Changing a minibinder against pectinesterase

The target is pectinesterase from Brassicaceae: MFVKTACNSTTYPDKCYKSLSTYSTAIKSDPIKLCTTALKLNVKSAKEATSVVAKLLKKSQKSAAGRKSKMVPETLILKDCFEEMEDTVVELKQAITEMKTLRAGDSIAEHITNVRTWVSSALTDEGTCTDGFEEVKVNKETKKTVTKVVQELATTTSNTLALITNLSY

The starting binder is: PSAEYYEDKAEQVIREVKRNIDTISKEKMLEYKAEVDYYLNEMKYEIEATRPPNYDELKKEQEVLALRMEVLYEKFQRRQ

A model of the two together, with the target as the first chain:
């Protein structure tokens, strides 16, 4: 009930509910636990996306060593995207750290603002990665794989941001 | 110390390197690289010695951290 109602306010309500409903017993009706759980799942999704990009980057580096000048654009965009995924993980972890201070009492509105800023930055970094692939000619399967995993991550991050935005002061 | 302890330590150094990537000296870069190598080796040792329930996840994370440092080191070398 609580998880379902909260997820109805997100951009991807069915995905929100499917992922968080598994944790309904632990969350109960605690909005801080809801958002912290959403953030932890978001970090897991970001780490998975990072792993996928890392694998493709290593493959690209191996190929570029054999044909250096002709493969440089794909390797560079994968490096940039890998760095964006690294930043995404860091920013979401910082949001979790900030969520822990909410129970301390004072400055709740400021702490919620900081959490939203971290999650918004993560969403921006995810978009920067996928946007880079629109600007460079790369292997079609590589582009498809990165776009799919990062877009899936972006929907998770968007839902996380929506849940945090609904926190009461 | 656990594998997660060394993971956190390596990540902290890698973040510091990234924050200063445009200004870091060669001497300091080599010091950070040695420090990251130490933490990642200790992390790997703990993963293999303890074989925790999240073994596969920790192995992937250790490999990702190593790649993050490689990318930063290559970026530093090109600035030289």
């Amino acid at each position: 009930m609580f998880v379902k109602t909260a997820c109805n306010s997100t951009t991807y309500p069915d995905k929100c509910y499917k992922s968080l409903s598994t944790y309904s017993t632990a969350i109960k009706s605690d909005p801080i636990k809801l958002c912290t759980t959403a953030l932890k799942l978001n970090v897991k999704s970001a780490k998975e996306a990072t792993s996928v990009v890392a694998k493709l980057l290593k493959k690209s580096q191996k190929s570029a060593a054999g044909r250096k000048s002709k493969m440089v654009p794909e390797t560079l965009i994968l490096k940039d995207c890998f760095e964006e995924m690294e930043d995404t993980v860091v920013e979401l972890k910082q949001a979790i750290t900030e969520m822990k201070t909410l129970r301390a009492g004072d400055s709740i509105a400021e702490h919620i603002t900081n959490v939203r800023t971290w999650v918004s930055s993560a969403l921006t970094d995810e978009g920067t990665c996928t946007d880079g692939f629109e600007e460079v000619k790369v292997n079609k399967e590589t582009k498809k794989t990165v776009t799919k995993v990062v877009q899936e991550l972006a929907t998770t991050t968007s839902n996380t941001l929506a849940l945090i935005t609904n926190l009461s002061y | 110390p656990s594998a997660e302890y060394y993971e956190d330590k390596a990540e902290q150094v890698i973040r510091e390197v990234k924050r200063n990537i445009d200004t870091i000296s060669k001497e300091k870069m080599l010091e950070y690289k040695a420090e990251v190598d130490y933490y990642l080796n200790e992390m790997k040792y703990e993963i293999e010695a303890t074989r925790p329930p999240n073994y596969d996840e920790l192995k992937k994370e250790q490999e990702v951290l190593a790649l993050r440092m490689e990318v930063l080191y290559e970026k530093f070398q090109r600035r030289q």

All structures and binding outcomes here are computed predictions, not measurements.

What does E7M+R78N do to the interaction with the target?

Result: It loosens the predicted interaction, so the starting binder remains the running best. Binder E7, on helix 1, only grazes target K47, while binder R78, on helix 3, sits near the like charge of target K79. Asparagine should ease that repulsion, yet the candidate cannot be placed reliably on the target. The old contacts do not explain why.

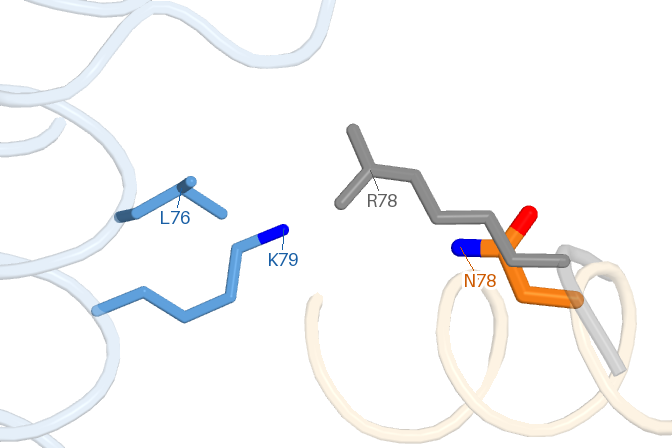
R78N near target L76 and K79, with the old side chain gray, the new one orange and target residues blue. Throughout, dashed lines are the polar contacts of just the one model drawn; the text counts only contacts that most of the models share.

V64W would impair recognition of the target. True?

Result: True, predicted recognition is impaired. Binder V64, on helix 3, rests against target F82. With tryptophan, no dependable binding position emerges, perhaps because its large ring crowds a space that suits valine.

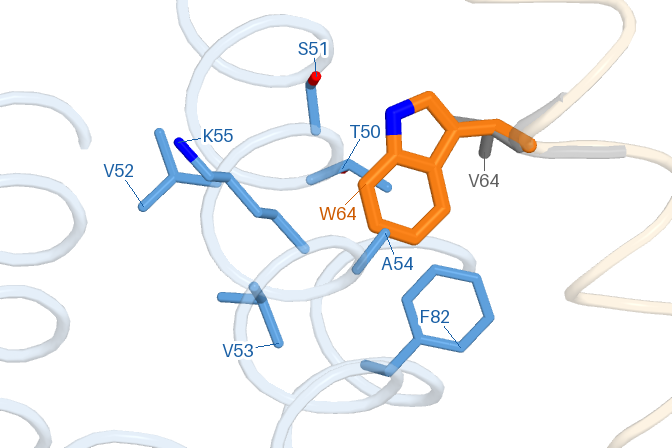
V64W overlaid on the earlier pose, near target S51, A54 and F82.

Gain, loss or no change from E7W+R78Q?

Result: A predicted loss. An aromatic ring replaces the binder glutamate that brushes target K47, and an amide replaces the arginine near target K79. The placement is again uncertain, and neither change can be blamed alone.

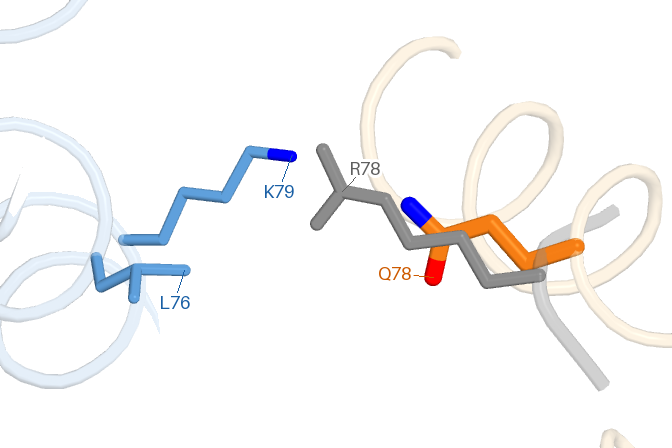
R78Q beside target L76 and K79.

Would E11L make the binder better?

Result: Probably not; it looks worse in the prediction. Binder E11, on helix 1, forms a salt bridge with target K93. Leucine has no charge to offer that lysine, which may be why the candidate has no settled position.

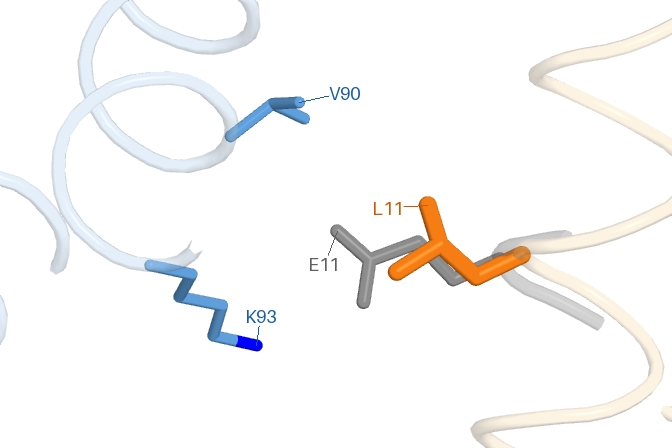
E11L beside target V90 and K93.

How does T50S+L67R affect the interaction?

Result: The modelled interaction loosens. Binder T50, on helix 2, has no lasting target contact, but binder L67, on helix 3, nestles among target A54, L57, K58 and F82. The new contacts are uncertain. Arginine is the likelier cause, since it would put a positive charge in a largely nonpolar patch beside a lysine.

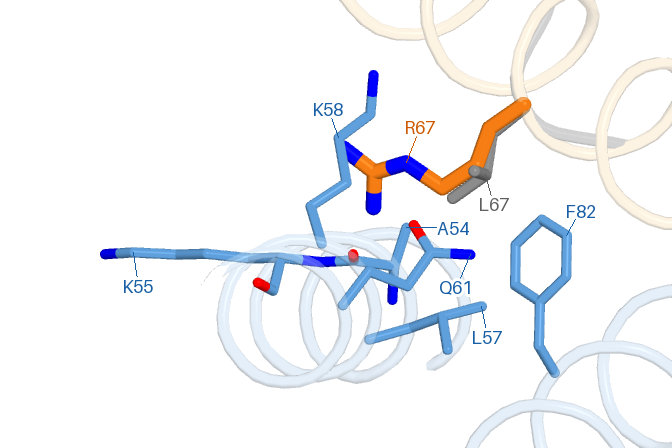
L67R overlaid on the earlier pose, among target A54, L57, K58 and F82.

R68Y+V71W would impair recognition. Is that true?

Result: Yes, recognition is predicted to suffer. On binder helix 3, R68 lies against target F82 and forms a salt bridge with target E86, while V71 touches target F82 and E83. The aromatic replacements leave the placement unresolved. Lost charge, added bulk or both could be responsible.

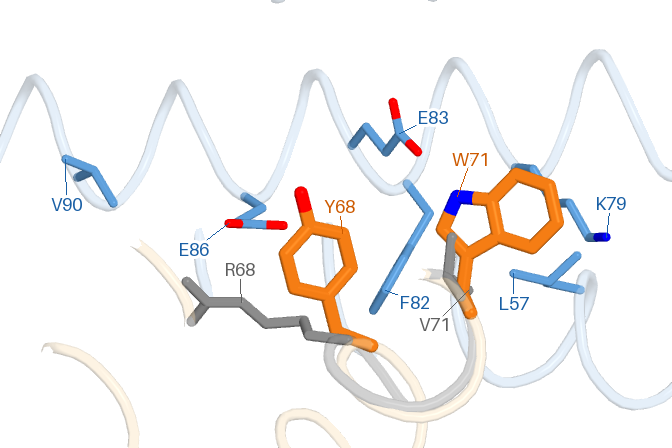
R68Y+V71W overlaid on the earlier pose, near target F82, E83 and E86.

Is E70W a gain, a loss or no change?

Result: A computed loss. Binder E70, on helix 3, makes only glancing contact with target K58, yet tryptophan here leaves no trustworthy binding position. An acid may suit the neighbourhood of that lysine better than a bulky ring, though so faint a contact is thin evidence.

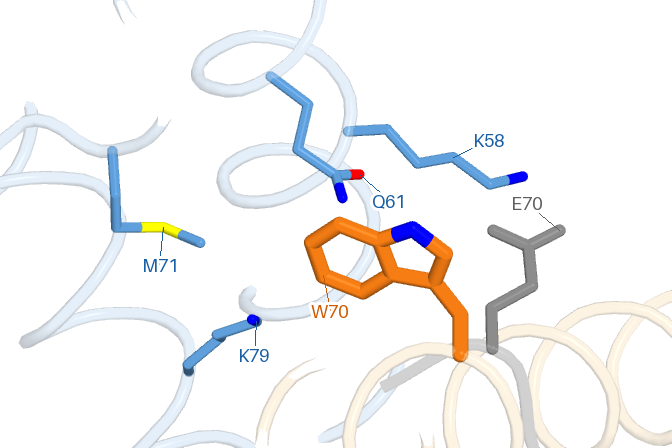
E70W with target K58, Q61, M71 and K79.

Would E74Y+K75R improve the binder?

Result: Probably not; its prediction looks far worse. On helix 3, binder E74 forms a salt bridge with target K79, and binder K75 with target E83. Tyrosine gives up the negative charge, while arginine keeps the positive one but alters its reach and shape. The candidate cannot be placed with confidence, and the lost acid is a plausible but unisolated cause.

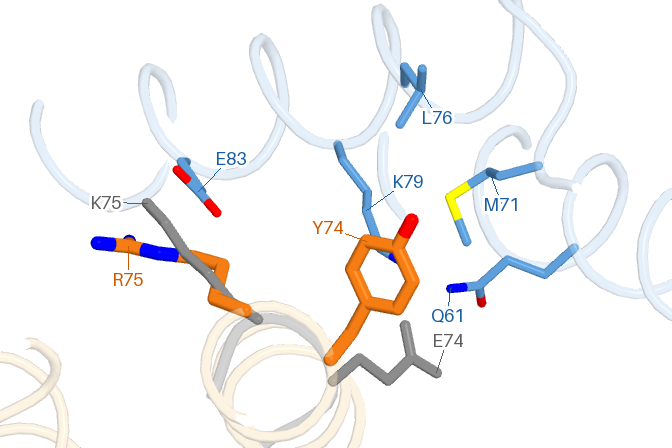
E74Y+K75R near target L76, K79 and E83.

What does L67W+E70L do to the interaction?

Result: It greatly loosens the predicted interaction. The binder trades the leucine that fits against target A54, L57, K58 and F82 for a much larger ring, and loses the acid near target K58. No reliable arrangement emerges, suggesting that extra nonpolar surface is no substitute for fit.

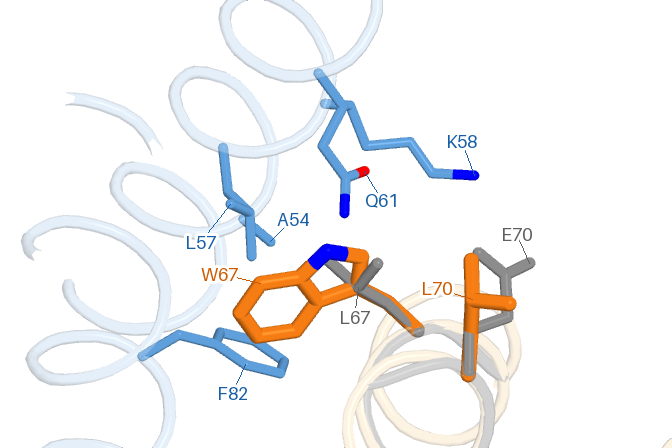
L67W+E70L overlaid on the earlier pose, near target A54, L57, K58 and F82.

L67D would impair recognition of the target. True?

Result: True, and the predicted damage is large. This candidate isolates binder position 67, and its placement is uncertain. Aspartate is short, charged and costly to take out of water, so it probably cannot replace leucine against target A54, L57 and F82, even with target K58 nearby.

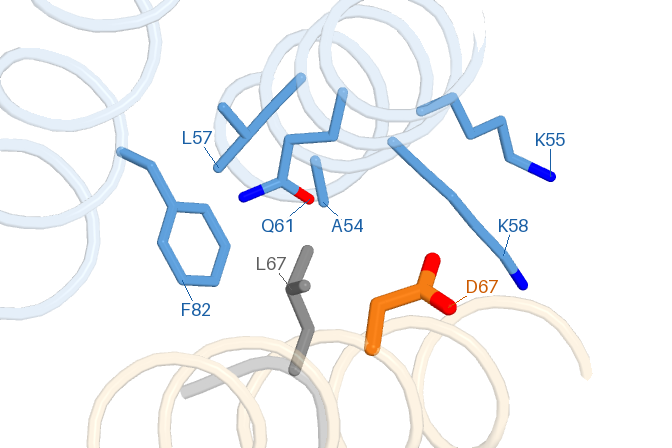
L67D among target A54, L57, K58 and F82.

Gain, loss or no change from E11Q+K75H?

Result: A predicted loss, and the starting binder is still the running best. Binder E11 pairs with target K93, and binder K75 with target E83. Glutamine is neutral and histidine mostly so, which would be expected to weaken those attractions, although the new contacts cannot be read reliably.

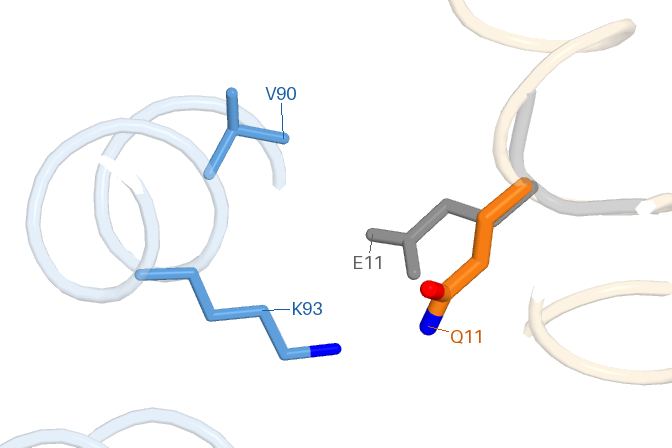
E11Q overlaid on the earlier pose, beside target V90 and K93.

Would R15Q+E61D make the binder better?

Result: Probably, yes. The prediction improves, and this candidate becomes the running best. Binder R15, on helix 1, holds a positive charge close to target K93, whereas neutral Q15 settles against target V90. On helix 3, binder D61 keeps the salt bridge that E61 makes with target K47 and also packs against that lysine. Less repulsion, a closer fit or both may account for the gain.

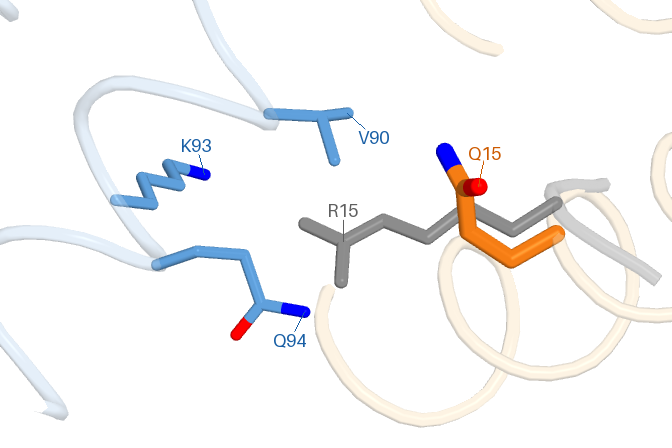
R15Q near target V90, K93 and Q94.

What happens to the interaction with E11L+D61N?

Result: It loosens sharply in the prediction, and neither change is kept. Binder E11 and D61 form salt bridges with target K93 and K47, respectively. Their neutral replacements leave no convincing placement. Along with the earlier E11L candidate, this suggests that these lysines favor acidic partners, though D61N is not tested alone.

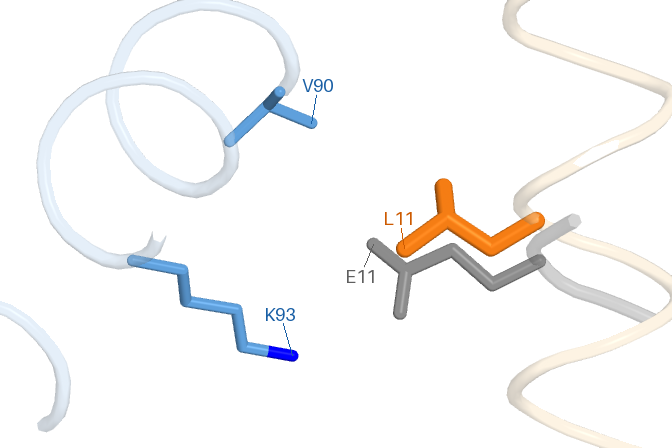
E11L with target V90 and K93.

L72K would impair recognition of the target. True?

Result: Not true; predicted recognition improves greatly, and L72K joins the running best. Binder L72, on helix 3, has no consistent target contact, but lysine there forms salt bridges with target E83 and E86. Its long, positive side chain seems well matched to this acidic stretch. Elsewhere, binder E57 gains a salt bridge with target K47, while binder E11 loses its bridge to target K93.

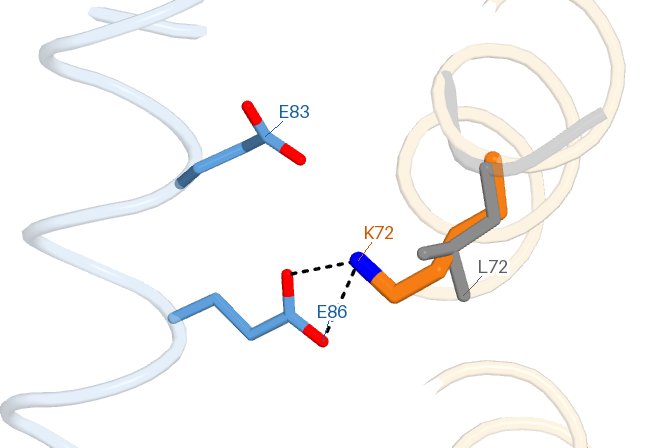
L72K beside target E83 and E86.

Does E70K bring a gain, a loss or no change?

Result: A large predicted loss, so the change is dropped. In the running best, binder E70 just brushes target Q61. Binder K70 finds no stable partner, and the binder sits differently on the target. Reversing the charge may upset the electrostatic balance that orients it, but the local contacts do not explain so large an effect.

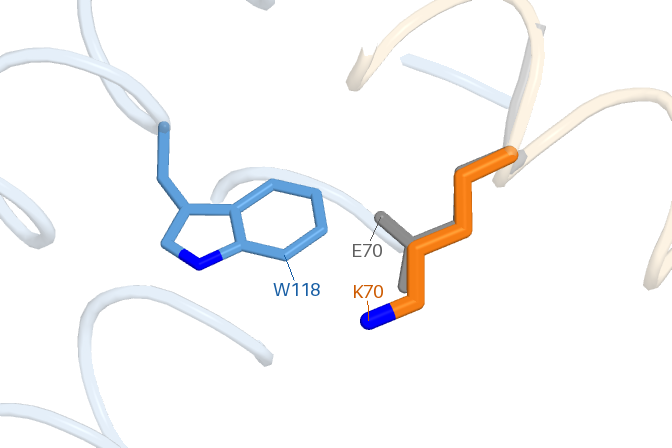
E70K with target W118, the old binder superimposed on the new pose.

Would R68H make a better binder?

Result: Probably, yes. Predicted binding improves, and R68H is carried into the running best. Binder R68 touches target F82 and forms a salt bridge with target E86. Histidine instead lies against target E83, E86 and D87 and hydrogen-bonds to D87. Binder E11 also regains its bridge to target K93 and packs against it, binder V71 loses contact with target E83, and binder R78 is no longer close to target K79. A compact polar ring may fit well here now that binder K72 supplies positive charge nearby. The earlier tyrosine is no direct comparison, as it comes with V71W and without K72.

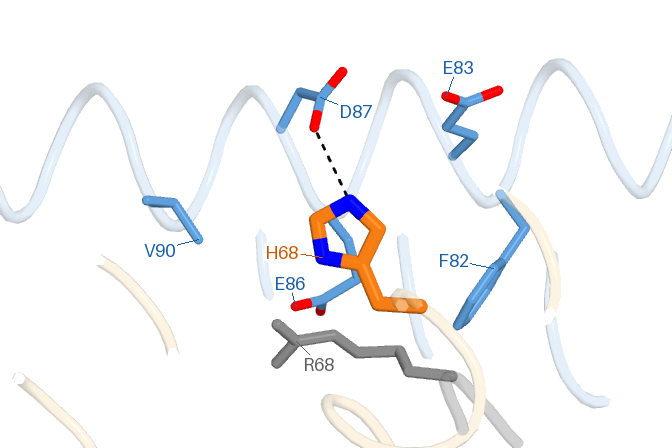
R68H among target F82, E83, E86, D87 and V90.

What does E48K do to the interaction with the target?

Result: Nothing notable; the predicted interaction holds, and the running best keeps E48. This binder position lies on helix 2, and neither glutamate nor lysine there keeps in contact with the target, which probably explains why the charge reversal matters so little.

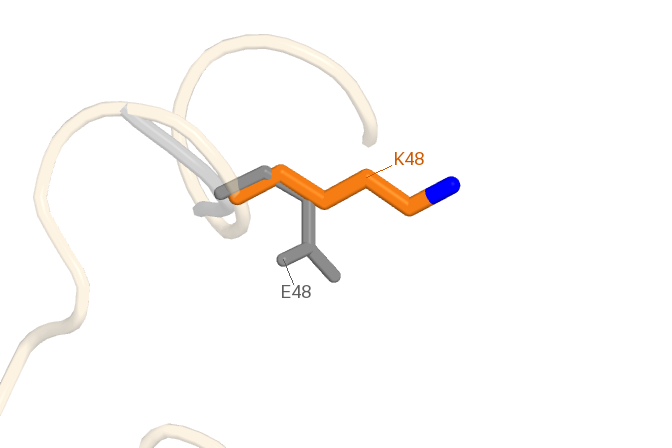
E48K, with no target residue near enough to be drawn.

The overall best design carries R15Q+E61D+R68H+L72K. It is predicted to bind far better than the starting binder, with a confidently modelled interface.

Its sequence is: PSAEYYEDKAEQVIQEVKRNIDTISKEKMLEYKAEVDYYLNEMKYEIEATRPPNYDELKKDQEVLALHMEVKYEKFQRRQ

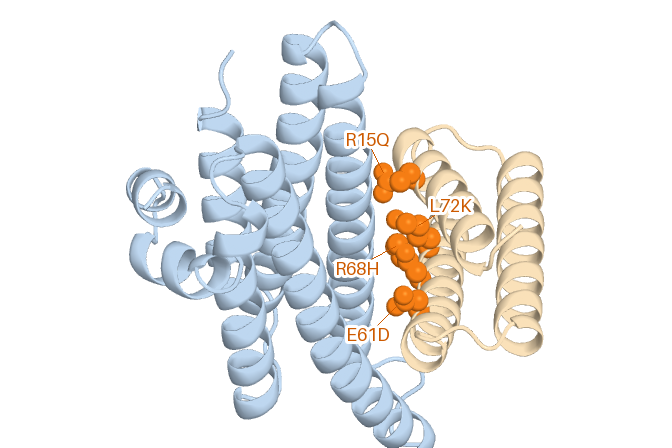
The whole final complex, with the target pale blue, the binder pale orange and side chains that differ from the start as orange spheres.

For this target, the predictions favor a modest nonpolar patch surrounded by matched charges, presented by binder helices 1 and 3. Binder V64, L67 and V71 gather around target F82, and small to medium aliphatic side chains appear to suit them. The target's acidic surface favors lysines: in the final model, binder K72 pairs with target E83 and D87, binder K75 with target E83, and binder K18 with target D87, E91 and D125. Beside them, binder H68 offers a compact hydrogen-bonding partner for target D87. L72K and R68H are the gains traceable to single changes.

The target's lysines favor acids, with binder E7 and E11 facing target K93, binder D61 facing target K47, and binder E74 facing target K79. Neutral binder Q15 rests on target V90, and binder K60 hydrogen-bonds to target S51. The roles of binder K18 and K60 are inferred from contacts alone.

On the binder, the predictions argue against tryptophan at 64, aspartate at 67, leucine in place of the acid at 11, and tryptophan or lysine at 70, despite that position's slight contact. Paired changes also suggest, less firmly, avoiding arginine or tryptophan at 67, large aromatics at 68 and 71, and the loss of charge at 7, 61, 74 or 75.